Client: What surface does this minibinder cover on its target, a SnoaL-like domain-containing protein?

The target sequence is: MTTQTDQAEITGLVDRFFRALDAREFTPGWADGFLTPDARMETPLGTSEGAAAVRATEEALGRYDRTQHLASGVIADTDERADGAAGTARASWNALMVHVHHDATLFQVGGVFEAELTRTGDGWRFARTAVRAVWTQGRPPARVARTPARQPSAPQVG

The starting binder is: EIDLEKLIELLEKNPEDLYDYLIKNYFSGNPSIDENAKKDFLEVYEELKEEGASPEEIVEEAKEVLAGFYFLL

Here is the predicted structure of the unmutated complex.
Amino acid sequence: MTTQTDQAEITGLVDRFFRALDAREFTPGWADGFLTPDARMETPLGTSEGAAAVRATEEALGRYDRTQHLASGVIADTDERADGAAGTARASWNALMVHVHHDATLFQVGGVFEAELTRTGDGWRFARTAVRAVWTQGRPPARVARTPARQPSAPQVG
Amino acid sequence: EIDLEKLIELLEKNPEDLYDYLIKNYFSGNPSIDENAKKDFLEVYEELKEEGASPEEIVEEAKEVLAGFYFLL
């Protein structure tokens, strides 16, 4: 059961999260406004948690020149506890995720997000996200070739 | 659950069989994603063979290739 206020707050959280990914404002603690400390992010290949999930997000997005994440159709259902407070919620939304490579080619994903949220004193936070692709177009970044050993860095000259 | 020995057996017979198994058993099965991911995996497989990678290394890299298509942010 969802109030209009909870629906609006959760939709806003989704939109601000996607905008933060594109703005690339990855200063320390940037994710605290969006994720619980032990949030889980799930893909078909596995789950990452907490700080590891945040680092994986930063690294994945950093492989592109720029990105644009669009969310639409947010549906939210809150679970009110016996004490009258909304404590958790589930949400889903459609996503169009556009990634621009450094050579200006695109990798696009149309997907569906599902999330579990927890209400904190400062608002809703994602406790779990899961995403599945519906379609893709283009290719993700090429994998990094194997490197036997890293050579010492050369001095930089400005 | 993924059985590493099973994955290595599939790879040693045919890299397409490893890919097909992973997609069918652990991923969406979406044709658009599968076709693009399969092409990319096979190219990486050829690179890894030329680099002398072990079967275990190739299985791990196959997972990383698929993560690029399915780590969806």
């Amino acid at each position: 059961m969802t109030t209009q206020t909870d629906q609006a707050e959760i939709t806003g959280l989704v939109d601000r999260f996607f905008r933060a990914l594109d703005a690339r404002e990855f200063t320390p603690g940037w994710a605290d406004g969006f994720l619980t400390p032990d949030a889980r992010m799930e893909t078909p290949l596995g789950t990452s948690e907490g700080a590891a999930a945040v680092r994986a997000t930063e690294e994945a997005l950093g492989r592109y020149d720029r990105t644009q994440h669009l969310a639409s159709g947010v549906i939210a259902d809150t679970d009110e506890r016996a004490d009258g407070a909304a404590g958790t919620a589930r949400a889903s939304w459609n996503a169009l995720m556009v990634h621009v490579h450094h050579d200006a080619t695109l990798f696009q994903v149309g997907g569906v997000f599902e999330a579990e949220l927890t209400r904190t004193g400062d608002g809703w936070r994602f406790a779990r996200t899961a995403v599945r692709a519906v379609w893709t177009q283009g290719r993700p970044p090429a994998r990094v070739a194997r490197t036997p050993a890293r050579q010492p860095s050369a001095p930089q000259v400005g | 659950e993924i059985d590493l020995e099973k994955l290595i057996e599939l790879l040693e017979k045919n890299p397409e069989d490893l890919y097909d198994y992973l997609i069918k058993n652990y991923f969406s099965g979406n044709p658009s994603i599968d076709e693009n991911a399969k092409k990319d995996f096979l190219e990486v497989y050829e690179e890894l063979k030329e680099e002398g990678a072990s079967p275990e290394e190739i299985v791990e890299e196959a997972k990383e290739v698929l993560a690029g298509f399915y780590f969806l942010l």

Consultant: The site spans several strands, the helices beside them and nearby loops, with both hydrophobic and charged side chains. The starting binder has no reliably predicted placement there. Every structure and every effect on binding described here comes from computation, not from experiment. Each design is compared with the incumbent, the best so far.

Client: What does E51A+A53I+F69A do?

Consultant: The modelled interface deteriorates. The binder loses a charge in helix 3 and an aromatic ring in helix 4, while the loop between them gains bulk. Neither version docks convincingly, so contacts cannot explain the loss.

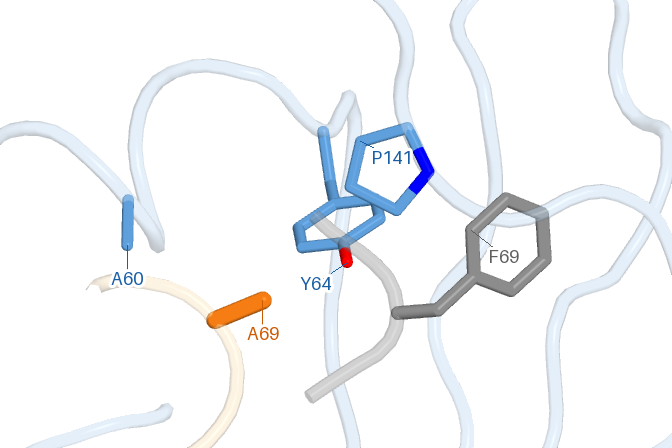
Binder replacement F69A is shown near target A60, Y64 and P141, with the old side chain overlaid in gray, the new one in orange and target residues in blue. In every panel, a dashed line is a polar contact in that particular model; the discussion ignores those that don't recur across predictions.

Client: And E51M+G52A+F69L?

Consultant: That is a predicted loss too. Methionine removes the same charge, alanine restricts the loop, and leucine keeps binder position 69 hydrophobic without a ring. The placement remains too uncertain to suggest a cause.

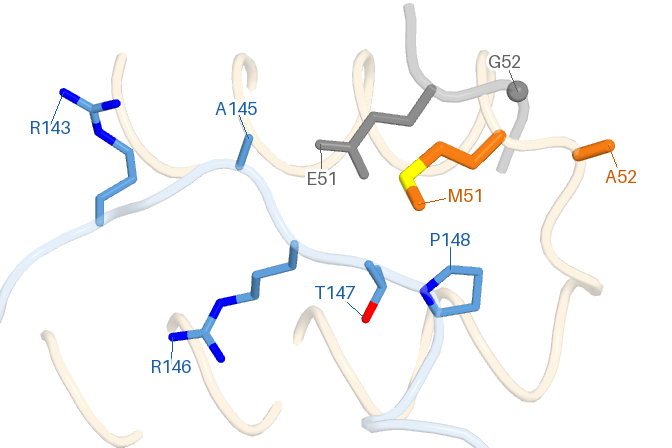
Binder replacements E51M+G52A appear with target R143, R146 and P148.

Client: How does L48A+E51D+L66R fare?

Consultant: The prediction is essentially unchanged. Two side chains in binder helix 3 shorten and helix 4 gains a positive charge, but none of the three keeps a contact with the target. The start remains the incumbent.

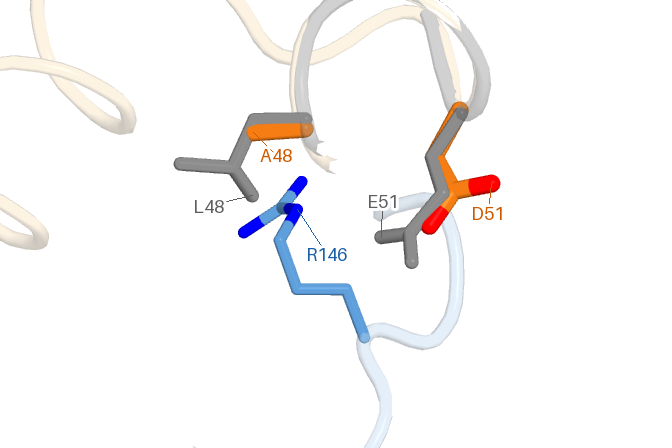
Binder replacements L48A+E51D are overlaid near target R146.

Client: What about F27M+L73R?

Consultant: The modelled interface holds level. At the binder's tip, R73 hydrogen-bonds to target T57, lies against T57 and A60, and makes a backbone hydrogen bond to target H99. Binder M27, in a loop, finds no lasting partner. Neither replacement is kept.

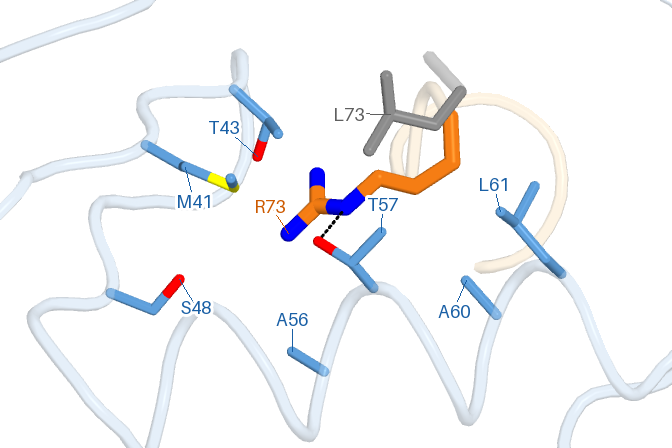
Binder replacement L73R is drawn among target T57, A60 and L61.

Client: What happens with K39L+E43G+L73N?

Consultant: It brings a predicted loss. Glycine may loosen binder helix 3, and asparagine makes the tip polar, but without a dependable placement these are only possible causes.

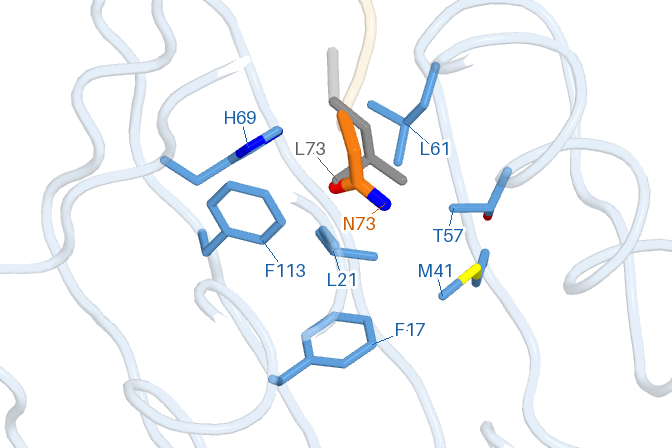
Binder replacement L73N is shown with target L21, T57 and F113.

Client: And E51G+F69R+Y70R?

Consultant: The modelled interface deteriorates. Two aromatic residues in binder helix 4 become positively charged, and helix 3 gains a glycine. The docking is again unresolved, so no contact can be blamed.

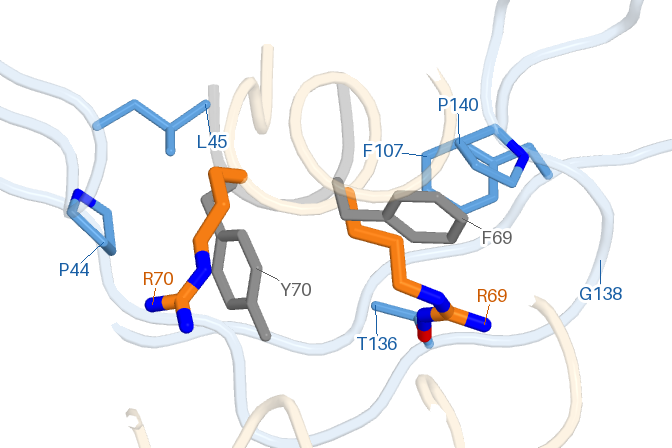
Binder replacements F69R+Y70R appear near target L45, F107 and P140.

Client: What does K39E+E64F+F69Y do?

Consultant: It gives a large predicted gain and becomes the incumbent. The binder now has a defined placement. In helix 4, F64 rests against target R63, A142 and R143, with a backbone hydrogen bond to R63, while Y69 meets target F107 and P140. Rings plausibly suit these surfaces, since proline, phenylalanine and the stems of arginines all offer nonpolar packing. Binder E39 has no persistent contact, though no replacement is tested alone.

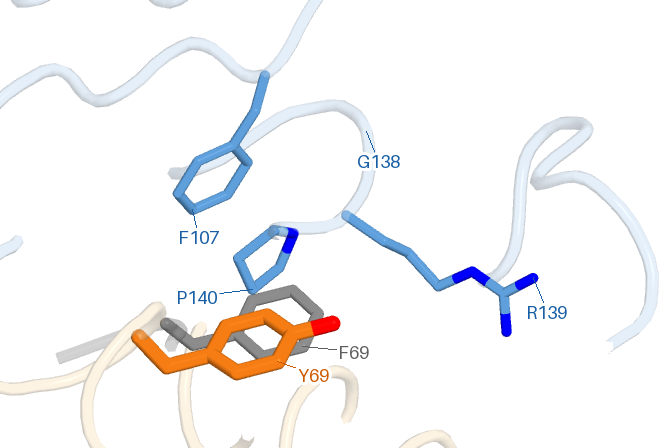
Binder replacement F69Y is drawn beside target F107 and P140.

Client: How about D40E+E61F+L73M?

Consultant: The modelled interface deteriorates sharply, and the placement becomes uncertain. In the incumbent, binder D40 forms salt bridges with target R139 and R146, binder E61 pairs with target R143, and binder L73 touches target T57 and F113. Disturbing the acids that face this arginine-rich loop may be costly, but the methionine could also contribute.

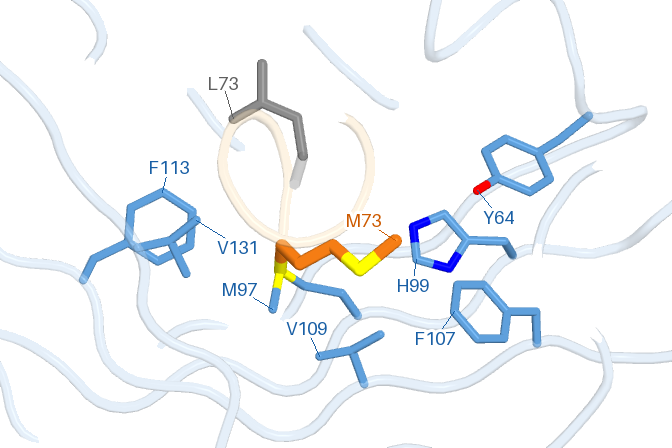
Binder replacement L73M is shown among target M97, H99 and F113.

Client: And F27V+E39L?

Consultant: There is no appreciable predicted change, so the incumbent stays. Binder position 27 loses its contact with target P44, and position 39 still has no regular partner. Binder N30 gains a hydrogen bond to the backbone of target V134, while binder N36 loses one to target T136. Neither replaced side chain seems essential here.

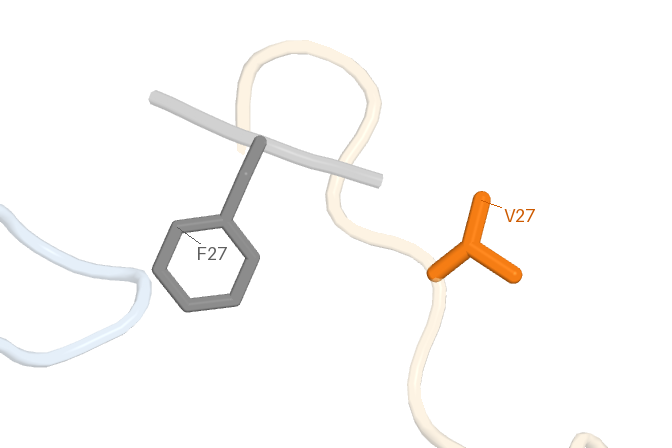
Binder replacement F27V is overlaid, with no target residue close enough to draw.

Client: What comes of Y26W+L72W?

Consultant: A large predicted loss follows. In binder helix 2, position 26 moves from target L45 to P44. In the binder's tail, L72 lies against target V109, V131 and A133, whereas W72 meets M97 and V131. The binder shifts, and its N30 and I33 lose contact with target A133. One or both tryptophans may be too bulky.

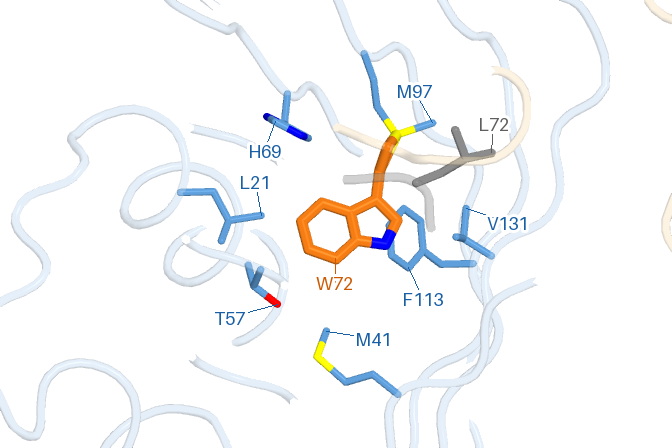
Binder replacement L72W appears with target M97, F113 and V131.

Client: What about N36S+Y69V?

Consultant: The modelled interface deteriorates greatly. In binder helix 3, S36 hydrogen-bonds to the backbone of target G138, replacing the bond to T136. Binder V69 keeps target P140 but loses F107, and the binder shifts, taking its I33 off target A133 and T136. Valine may be too short to span what tyrosine covers, although its effect is not isolated.

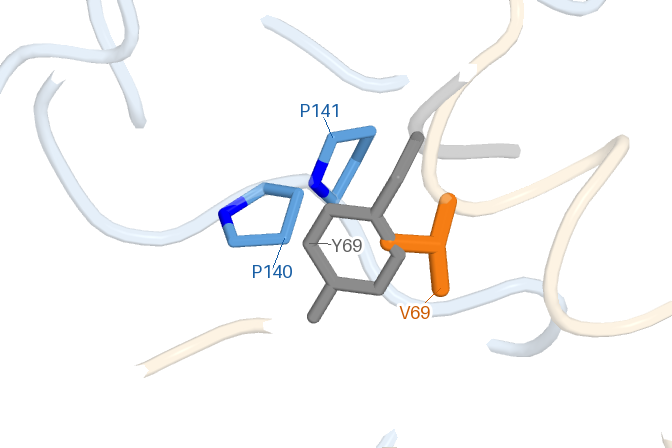
Binder replacement Y69V is overlaid near target P140 and P141.

Client: How does E61N+L72P+L73I fare?

Consultant: The modelled interface improves, making this the incumbent. Binder position 61 trades its salt bridge with target R143 for packing against V144 and a hydrogen bond to that residue's backbone. Binder P72 retains target V109 and A133 but not V131. Binder position 73 moves from target T57 and F113 to L21, keeping its backbone bond to H99. As the binder shifts, its N36 and E39 engage target R139. A stiffer hydrophobic tail may fit better, but the gain belongs to the whole set.

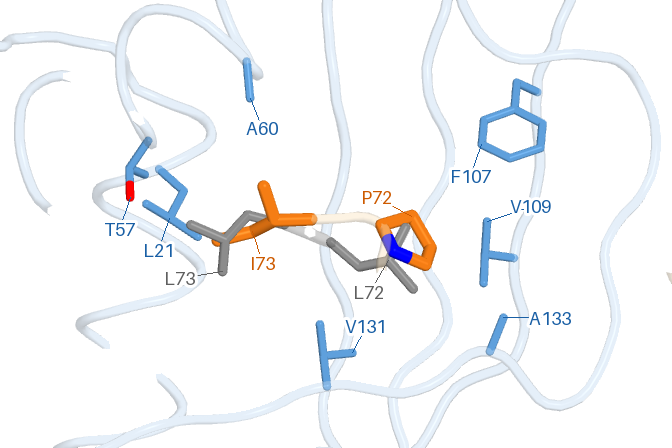
Binder replacements L72P+L73I are drawn with target L21, V109 and A133.

Client: And E1Q+I73V?

Consultant: The prediction stays about the same, and neither is kept. Binder position 1 only grazes the target either way. Binder V73 loses target L21 but preserves the backbone bond to H99, while binder F64 picks up target P141. The tip seems to tolerate a smaller branched side chain.

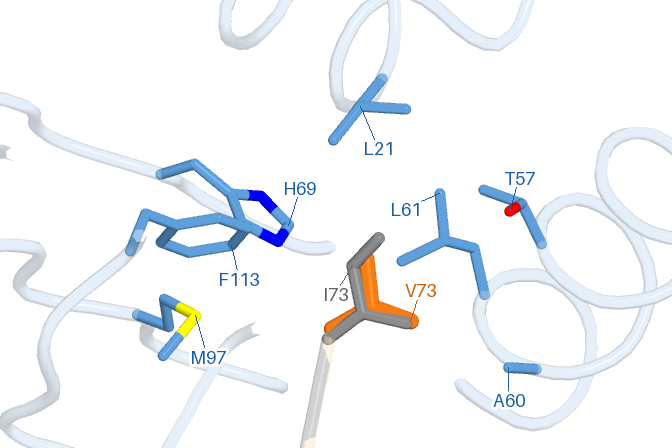
Binder replacement I73V is shown near target L21, T57 and F113.

Client: What does E39P+F64M+I73V do?

Consultant: This design shows a predicted loss. Binder P39 gives up the salt bridge to target R139 and may distort helix 3. Binder M64 loses the ring's packing against target R63, A142, R143 and V144. Binder V73 now touches target A60 and L61 instead of L21. Since the previous design tolerates that valine, the other two replacements are likelier causes.

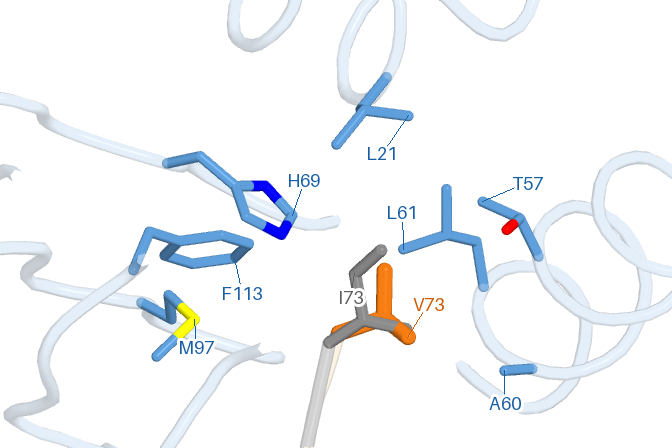
Binder replacement I73V appears with target L21, A60 and L61.

Client: What about A67K+F71N?

Consultant: It yields a predicted gain, and both carry forward. In binder helix 4, A67 only brushes target L45, whereas K67 packs against it, presumably through its long carbon stem. Binder N71 gives up the ring's packing with target P44, V131 and R132, keeps T43, and hydrogen-bonds to the backbone of V131. A small amide may suit that strand's available backbone. Binder F27 and L66 also gain target P44 and L45 respectively, so the benefit may be spread out.

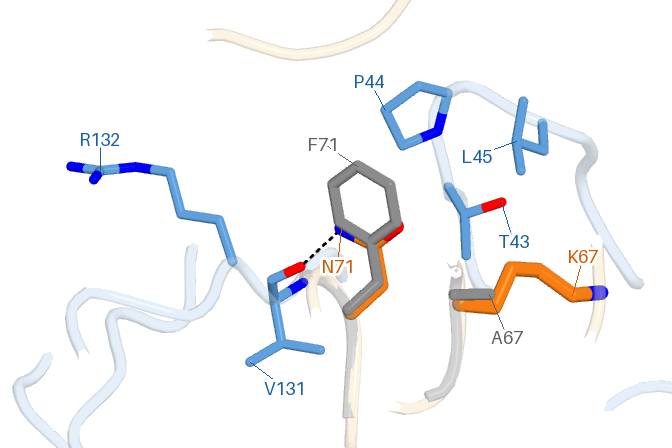
Binder replacements A67K+F71N are drawn beside target T43, L45 and V131.

Client: And K24E+V65I?

Consultant: The modelled interface deteriorates. Binder position 24, in helix 2, has no stable contact either way, and position 65 touches target A142 as either residue. Despite some new contacts elsewhere, binder I2 and K63 leave target L45, and binder Y70 loses its backbone pairing with target A133. Isoleucine might nudge helix 4, but the local contacts do not explain the result.

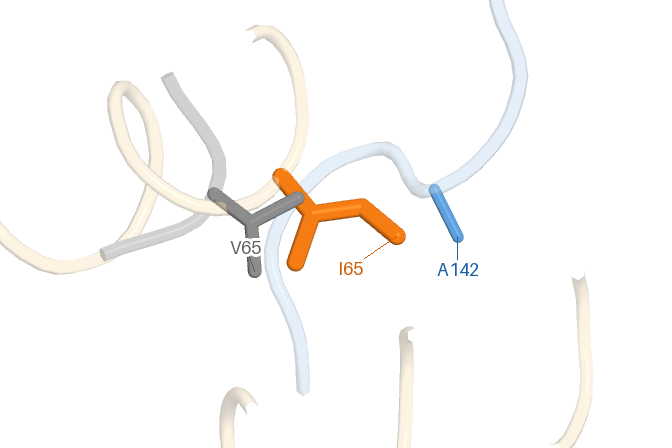
Binder replacement V65I is shown beside target A142.

Client: How does V44Q+Y69I+P72M fare?

Consultant: The predicted loss is large. In binder helix 3, Q44 keeps target R143 but loses A142. Binder I69 still touches target F107 and P140, while M72 reaches target H99, F107 and V109 and leaves A133. The binder shifts: its S32 pairs with the target backbone, but its N30, I33 and E39 lose target V134, T136 and R139 respectively. Longer side chains at 44 and 72 may force a poorer seating, and losing the ring at 69 may add to it.

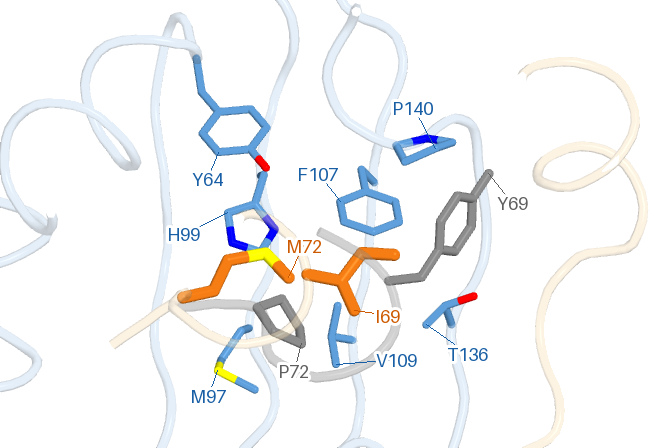
Binder replacements Y69I+P72M appear among target H99, F107, V109 and P140.

Client: Which design is best overall?

Consultant: The one carrying K39E+E61N+E64F+A67K+F69Y+F71N+L72P+L73I, a large predicted gain over the start with a confidently modelled interface.

Its sequence is: EIDLEKLIELLEKNPEDLYDYLIKNYFSGNPSIDENAKEDFLEVYEELKEEGASPEEIVENAKFVLKGYYNPI

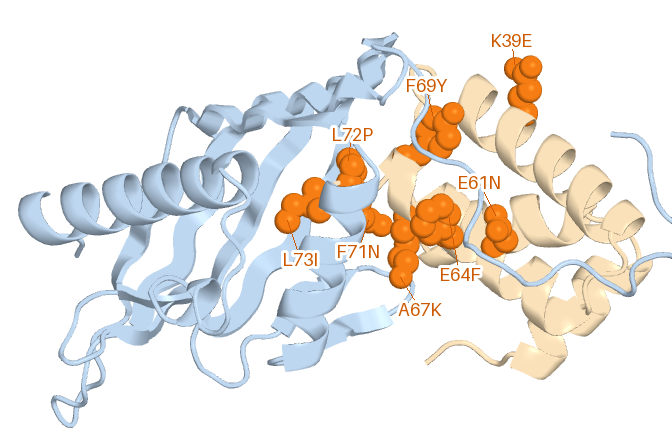
The whole final complex shows the target in pale blue and the binder in pale orange, with side chains that differ from the start as orange spheres.

Client: So what does this target want from a binder?

Consultant: The predictions favor aromatic rings at binder positions 64 and 69, the first against target R63 and P141 through V144, the second across F107 and P140. They favor acids at binder 39, 40, 47, 51 and 57 facing target R139, R143 and R146, and asparagines at binder 30, 61 and 71 bonding to the target backbone. Binder Y26, F27, L66 and K67 supply nonpolar surface around target L45. The preferred tail is compact and hydrophobic, with binder P72 on target V109 and A133, and isoleucine or valine at the tip.

Because the replacements come in groups, single-position lessons are inferences. With that caution, the predictions argue against removing the rings at binder 64 and 69, putting tryptophan or methionine at 72, or placing proline or glycine in helix 3.